# Fitting a nanobody to a bacterial DUF3764 protein

The chemical problem at this site is a mixed surface. Methionines, isoleucines and prolines, spread over helices and strands, lie beside charged glutamates. A binder must cover the nonpolar groups while leaving the polar ones in contact with water or a suitable partner.

The target is a bacterial DUF3764 domain-containing protein, possibly just one domain of it: MEIFFIAKFTCSYNEWKSVYDGDLELRKQFMKDDLVGKVNENTAMIKATITDPEKMEKVMSERIPEIAPKLGLEHEIYTLTKMNNE

The starting binder is a 119-residue nanobody: QVQLVESGGGLVQPGGSLRLSCAASGSTRPFIYMGWYRQAPGEQRESVASMLFGVNTYYADSVKGRFTISRDNAKNTVALQMNSLKPEDTAVYYCHAMRFSYDGVEQYWGQGTQVTVSS

A model of the two together, with the target as the first chain:
């Protein structure tokens, strides 16, 4: 399943990206093929393929509360349908 | 089968308080989203408060500062503390939960609990 995130944070983009990149082994448990775009210093977008939705919910429910206060991090989550394949 | 069960509704005087609770049964798997909607007679259902990942909170402007959403992830429950209740808060309150599946989003609604604020 294709998921799209908008990450909004009060830290700098580079600080957010450093945490994001440091979590690679964690993310690999439930997603693949992530594409990351910088929108501005306080907003990023992420497109990824979810390989294990149950594990994603468990891992993110533990990790996001841990880092969110430090980064001022919030997410918007969207599902995607590729028009050429549906 | 997953079911959401609301509790804590009732009749209360203006200025009073109620605490709504919602528990998910039929699954131990967490929901990434849990929240509350309400619907008064003749009105559209509106979002009242919600929580994403147990940290991202939303409140409707009409309830901000009076209502507090909280979540107990260990019990897969969400609660709504409603203070300083007004007659315009009178509605059926619905629990809403969402999580991902391999092929989409699973959405669940409770049956609703009546909240009545009147003298």
């Amino acid at each position: 399943m294709e998921i799209f995130f908008i990450a909004k944070f009060t830290c700098s983009y580079n600080e957010w990206k450093s945490v994001y990149d440091g979590d690679l082994e964690l993310r690999k448990q439930f997603m693949k093929d992530d594409l990351v775009g910088k929108v501005n210093e306080n907003t990023a977008m992420i497109k990824a393929t979810i390989t294990d939705p149950e594990k994603m919910e468990k891992v993110m429910s533990e990790r996001i509360p841990e880092i969110a206060p430090k980064l001022g991090l919030e997410h918007e989550i969207y599902t995607l349908t590729k028009m050429n394949n549906e | 089968q997953v079911q959401l069960v609301e509790s804590g509704g009732g009749l209360v005087q203006p200025g009073g308080s109620l605490r709504l609770s919602c528990a998910a049964s039929g699954s131990t798997r967490p929901f990434i989203y849990m929240g509350w909607y309400r619907q008064a007679p003749g009105e559209q259902r509106e979002s009242v408060a919600s929580m994403l990942f147990g940290v991202n909170t939303y409140y409707a402007d009409s309830v901000k500062g009076r209502f507090t959403i909280s979540r107990d992830n260990a019990k897969n429950t969400v609660a709504l503390q409603m203070n300083s209740l007004k007659p315009e808060d009178t509605a059926v309150y619905y629990c809403h939960a969402m999580r991902f599946s391999y092929d989409g989003v699973e959405q669940y609604w409770g049956q609703g609990t009546q909240v009545t604020v009147s003298s």

All structures and binding effects here are computed predictions, not experimental results. Numbering runs sequentially along each chain, without an antibody scheme. Each round mutates the nanobody and compares it with the incumbent, the best design so far.

## CDR2 and the helix–strand surface

Round 1 combines F53L, S101Y and G104L. The binder's Phe53, in CDR2, lies against the target's helical Met60 and Ile64 and strand residues His75 and Ile77. In CDR3, Ser101 grazes target Met1 and Pro53, and Gly104 grazes Met1.

The variant is predicted to bind worse and cannot be placed reliably on the target. Two small CDR3 residues have become bulky, so crowding is plausible, but no single mutation can be blamed.

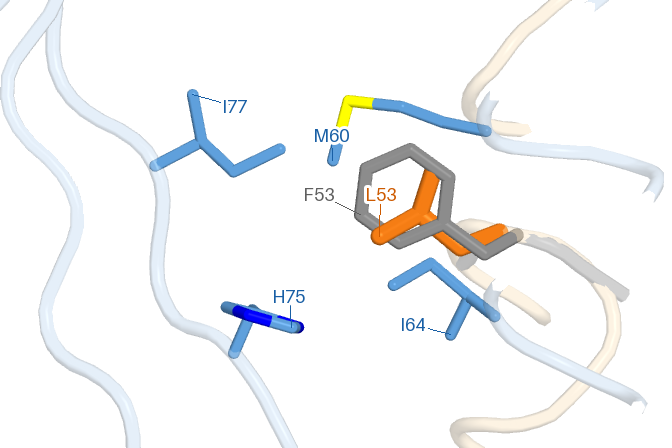
F53L, overlaid on the incumbent's pose, with the old side chain gray, the new one orange and target Met60, Ile64, His75 and Ile77 blue. Throughout, dashed lines are the polar contacts of just the one model drawn; the text counts only contacts that most of the models share.

Round 2 pairs F53L with P30V in CDR1. Phe53 has the same neighbors as before, and Pro30 just reaches target Glu57.

This pair is predicted to bind better and becomes the incumbent. Leu53 keeps all of phenylalanine's partners, Val30 brushes target Glu57 and Ser61, and the binder's Ile32 shifts from Glu57 to Ile77. A branched aliphatic side chain evidently can serve this largely nonpolar patch, though the two mutations share the credit.

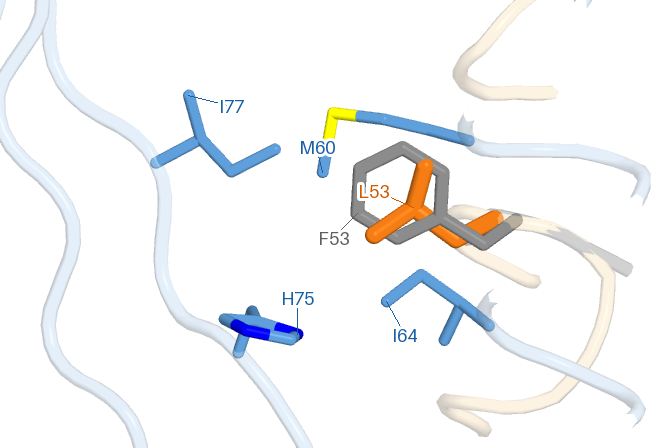
F53L among target Met60, Ile64, His75 and Ile77.

## The loops flanking the site

Round 3 makes R99K and Y102R in CDR3. Arg99 has only marginal contact with target Glu57, while Tyr102 rests on target Pro53.

Predicted binding is worse, and no dependable pose emerges. Trading a ring for a long, charged side chain may be costly beside proline, but lysine might equally fail to replace arginine in supporting the loop.

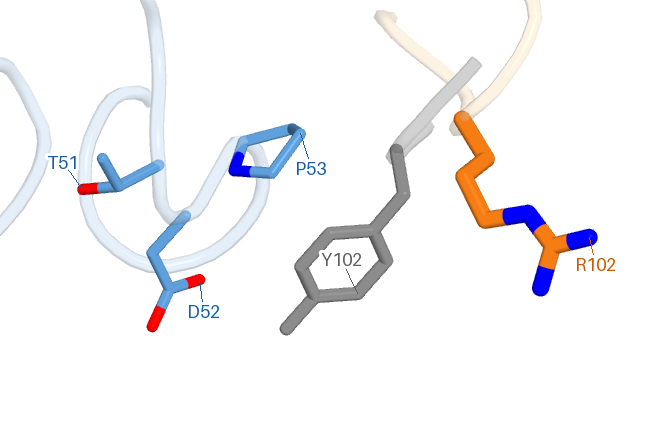
Y102R near target Thr51, Asp52 and Pro53.

Round 4 brings together L52T, N56S and S101Y. In the incumbent's CDR2, Leu52 contacts target Ile77, and Asn56 lies against Glu74 while hydrogen bonding to the backbone of His75. Ser101 skims Met1 and Pro53.

The design is predicted to bind far worse, with its placement uncertain. The shorter CDR2 side chains may no longer reach the strand. Tyr101 is also suspect, since it appeared in round 1.

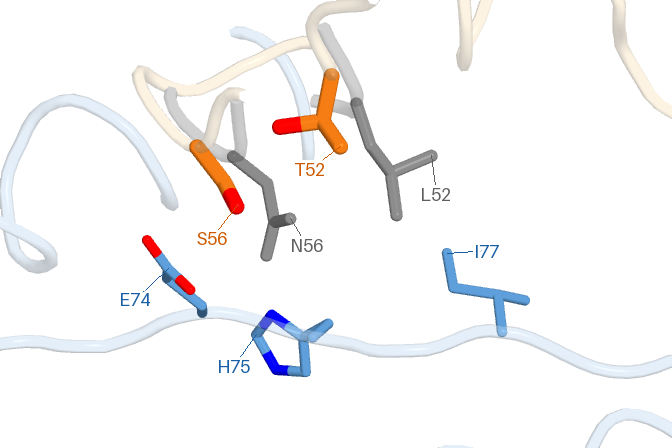
N56S and L52T, overlaid on the incumbent's pose, beside target Glu74, His75 and Ile77.

Round 5 tests V30P, S101T and G104N. All three old residues make only glancing contacts: Val30 with target Glu57 and Ser61, Ser101 with Met1 and Pro53, and Gly104 with Met1.

Binding is predicted to be about the same, and the incumbent stays. Pro30 now sits against target Glu57 and Lys58, while Thr101 and Asn104 remain peripheral. Restoring proline at no apparent cost hints that Leu53 drove the gain in round 2, although the CDR3 mutations blur the comparison.

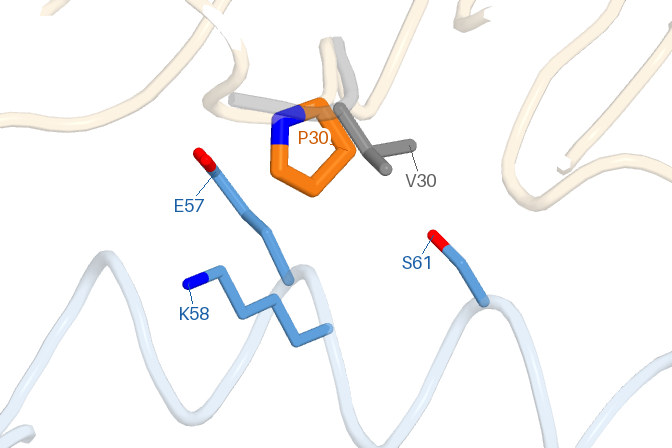
V30P beside target Glu57, Lys58 and Ser61.

Round 6 makes Y102H alone, replacing the tyrosine that rests on target Pro53.

The prediction is essentially unchanged, so Tyr102 is retained. Histidine lies on the same proline, suggesting that tyrosine's hydroxyl and larger ring add little.

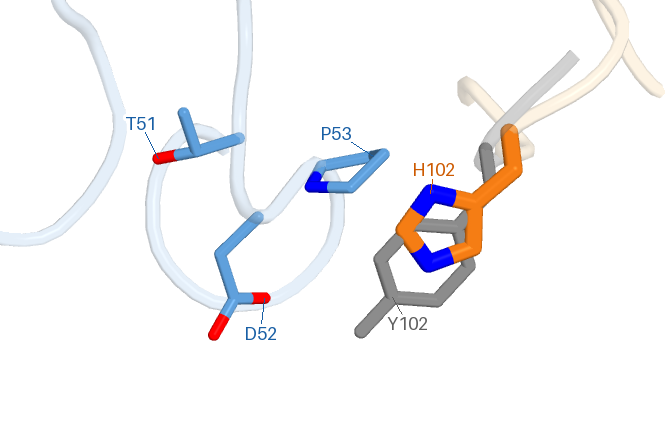
Y102H near target Thr51, Asp52 and Pro53.

## The Met56 patch, the strand and the helix

Round 7 introduces F100L in CDR3. Phe100 spans the target's Met1, Ile3, Ile77 and Thr79 in the strands and Met56 in a helix, and it makes a backbone hydrogen bond to Glu57.

The mutant is predicted to bind better and takes over as incumbent. Leu100 keeps Met1, Ile3, Met56 and the hydrogen bond but gives up Ile77 and Thr79. Lost contacts do not explain a gain; perhaps the smaller, more adaptable side chain lets the loop settle with less strain.

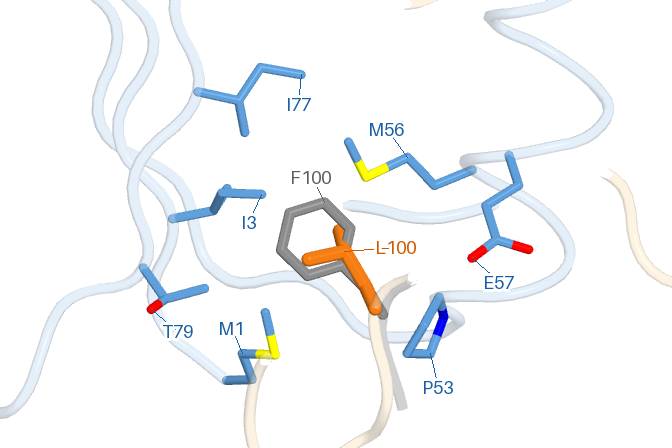
F100L among target Met1, Ile3, Met56, Glu57, Ile77 and Thr79.

Round 8 combines L52M with V105T. In this incumbent, Leu52 covers target His75 and Ile77, and Val105 in CDR3 barely reaches Thr79.

The pair is predicted to bind far worse. Met52 contacts Ile77 but loses His75, while Thr105 stays at the fringe of Thr79. Leucine's branched shape may suit the strand better than flexible methionine, but these modest contact changes hardly account for so large a loss, and either mutation could be responsible.

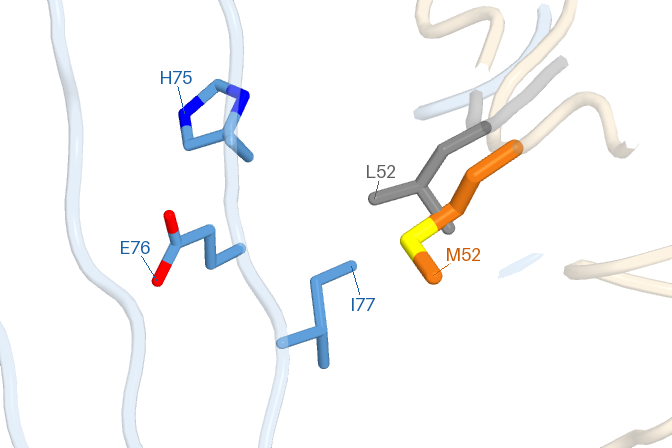
L52M beside target His75, Glu76 and Ile77.

Round 9 makes G54N in CDR2, where the glycine lightly touches target Pro65.

Predicted binding is far worse, even though Asn54 now presses against target Ser61 and hydrogen bonds to its backbone. A new hydrogen bond need not be a net gain. In this particular loop, the added side chain may force an awkward fit against the helix.

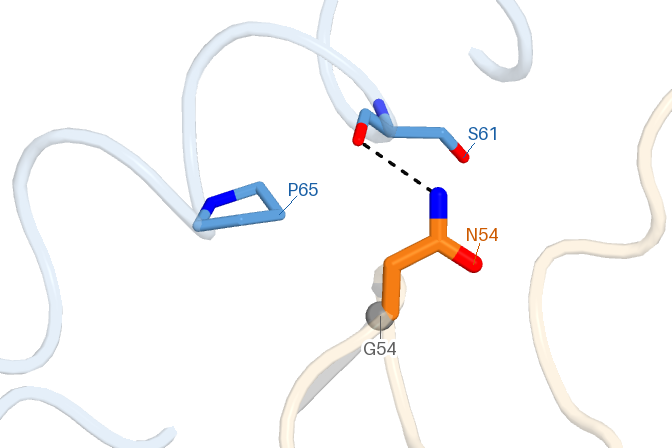
G54N beside target Ser61 and Pro65.

Round 10 tries L100A. Leu100 contacts target Met1, Ile3 and Met56, with its backbone bonded to Glu57.

Alanine is predicted to bind far worse and yields no trustworthy pose. A methyl group probably leaves too much of this nonpolar patch unfilled. The benefit of going smaller in round 7 has a limit.

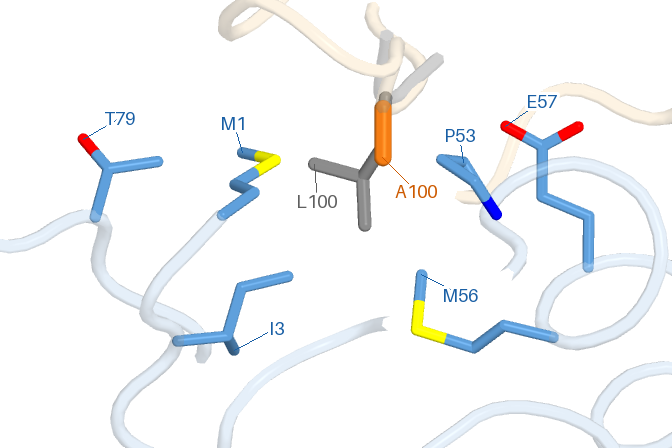
L100A near target Met1, Ile3, Met56 and Glu57.

## The surroundings of Pro53 and Ile77

Round 11 makes Y102D, putting an acid in place of the ring on target Pro53.

Binding is predicted to remain about level, and the incumbent stands. Asp102 only brushes target Met1 and Pro53. Together with the histidine result, this suggests that the ring contact contributes little, though not that every side chain would be tolerated.

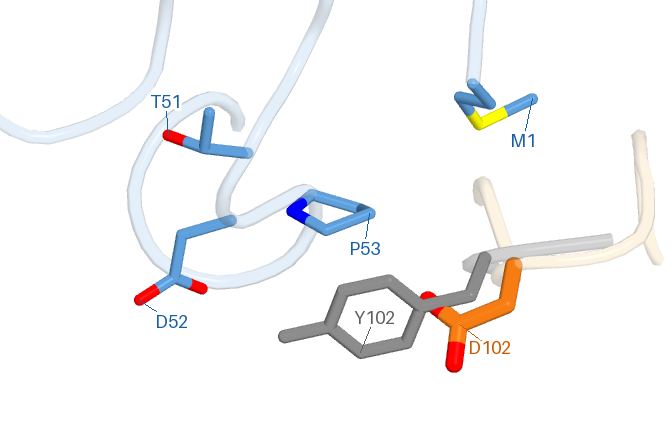
Y102D near target Met1, Thr51, Asp52 and Pro53.

Round 12 combines I32V, S101D and Y102G. Ile32 in CDR1 contacts target Ile77, Ser101 grazes Met1 and Pro53, and Tyr102 lies on Pro53.

This variant is predicted to bind far worse, and its position on the target is unresolved. Shortening Ile32, adding a charge and loosening CDR3 with glycine could each contribute. Round 11 argues against the lost ring being the sole cause.

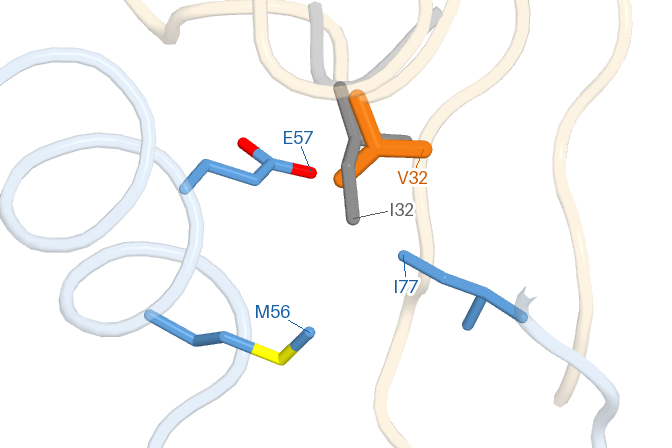
I32V, overlaid on the incumbent's pose, near target Met56, Glu57 and Ile77.

Round 13 pairs L52E with S101T. Leu52 sits on target His75 and Ile77, and Ser101 is at the edge of Met1 and Pro53.

The prediction is for far worse binding, without a credible pose. Thr101 was tolerated in the round 5 combination, so suspicion falls on Glu52. A carboxylate against isoleucine would give up water and gain little in return.

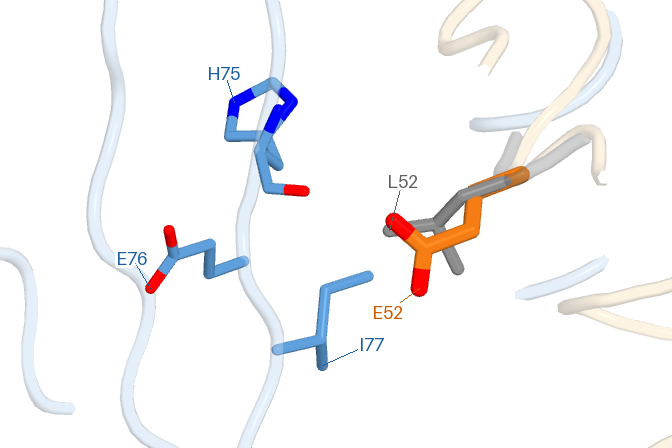
L52E beside target His75, Glu76 and Ile77.

Round 14 makes L100G, removing the side chain that meets target Met1, Ile3 and Met56.

Like alanine, glycine is predicted to bind far worse and finds no reliable placement. The backbone could in principle still bond to Glu57, so the likely losses are nonpolar packing and loop rigidity.

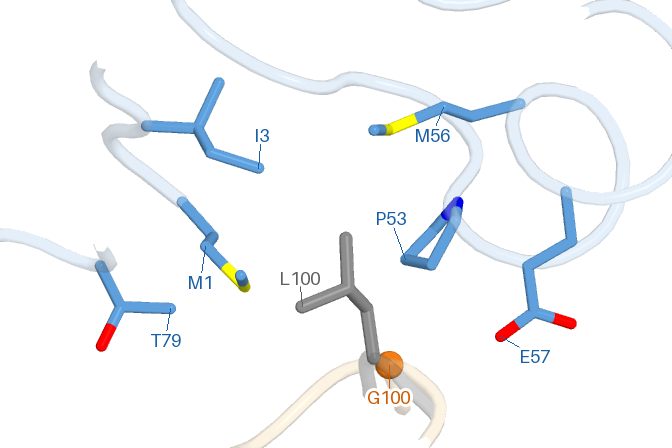
L100G, overlaid on the incumbent's pose, near target Met1, Ile3, Met56 and Glu57.

## CDR1 and CDR2 around Ser61

Round 15 introduces V30E. Val30 makes slight contact with target Glu57 and Ser61.

The mutant is predicted to bind far worse. Glu30 only skims target Glu57, Lys58 and Ser61, and it forms no salt bridge with the lysine. Repulsion from Glu57 is a reasonable explanation, since uncharged valine and proline are both accommodated. Charge can matter even where contact is slight.

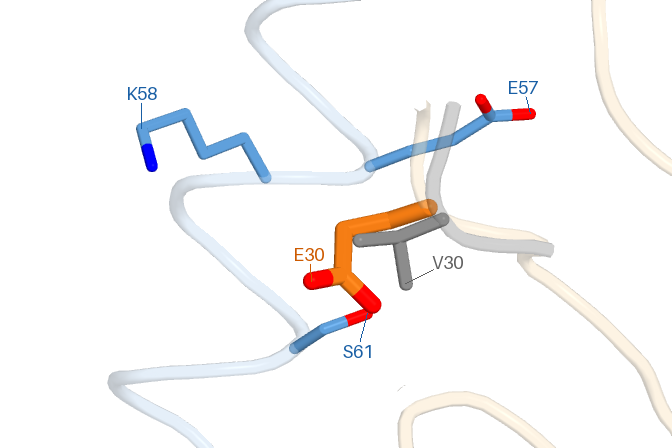
V30E beside target Glu57, Lys58 and Ser61.

Round 16 combines Y33S, G54N and N56Q. Tyr33 in CDR1 has no consistent target contact, Gly54 grazes target Pro65, and Asn56 in this incumbent barely reaches Glu74.

The combination is predicted to bind better and becomes the incumbent. Gln56 lies against target Glu74 and hydrogen bonds to the His75 backbone. Asn54 only brushes Ser61 and Pro65, and Ser33 stays off the interface. Elsewhere, Leu100 gains Glu57 and loses Ile3, Leu53 loses His75, and Ile32 loses Ile77.

G54N alone was predicted to be very harmful, so context matters. The longer glutamine or the removal of Tyr33 may let CDR2 sit differently and spare Asn54 its close approach to Ser61, but neither is tested alone.

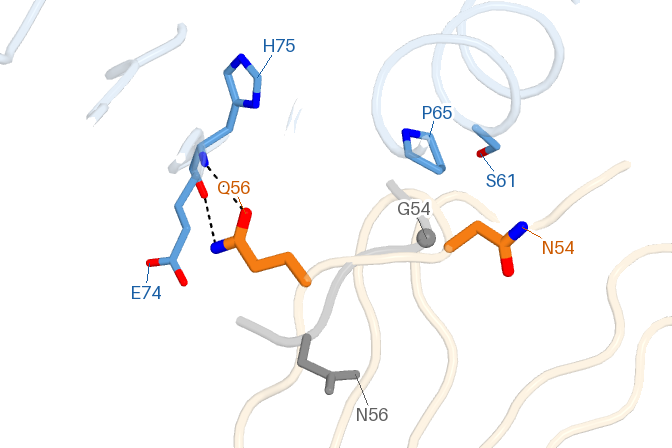
N56Q and G54N beside target Ser61, Pro65, Glu74 and His75.

## The assembled interface

The best design overall comes from round 16 and carries P30V, Y33S, F53L, G54N, N56Q and F100L. It is predicted to bind far better than the starting nanobody, with moderate confidence in the modelled interface.

Its sequence is: QVQLVESGGGLVQPGGSLRLSCAASGSTRVFISMGWYRQAPGEQRESVASMLLNVQTYYADSVKGRFTISRDNAKNTVALQMNSLKPEDTAVYYCHAMRLSYDGVEQYWGQGTQVTVSS

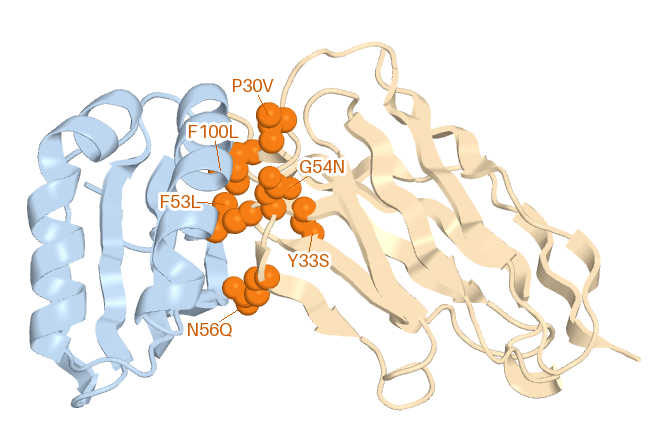
The final complex, with the target pale blue, the binder pale orange and side chains that differ from the start shown as orange spheres.

## What this target wants

The predictions favor medium-sized, branched nonpolar side chains at the center. The clearest case is binder position 100, over target Met1 and Met56, where leucine outperforms phenylalanine and both alanine and glycine fare far worse. Leu53 suits target Met60, Ile64 and Ile77. Leu52 on Ile77 is also worth keeping, although its replacements were all tested alongside other mutations.

Polar contacts frame this center. The binder's Arg29 forms a salt bridge with target Glu57, the Leu100 backbone hydrogen bonds to that same glutamate, and Gln56 reaches the His75 backbone. Binder Ile32 lies against Glu57, and Val55 covers Pro65 and Ala68. Arg29 and Val55 are never mutated, so their importance is inferred from structure alone.

Position 102 has some freedom, accepting tyrosine, histidine or aspartate. The predictions argue against a tiny side chain at 100, glutamate at 30 and probably at 52, and, less firmly, tyrosine at 101. They favor Asn54 only in the company of Ser33 and Gln56, and glycine is otherwise the safer choice.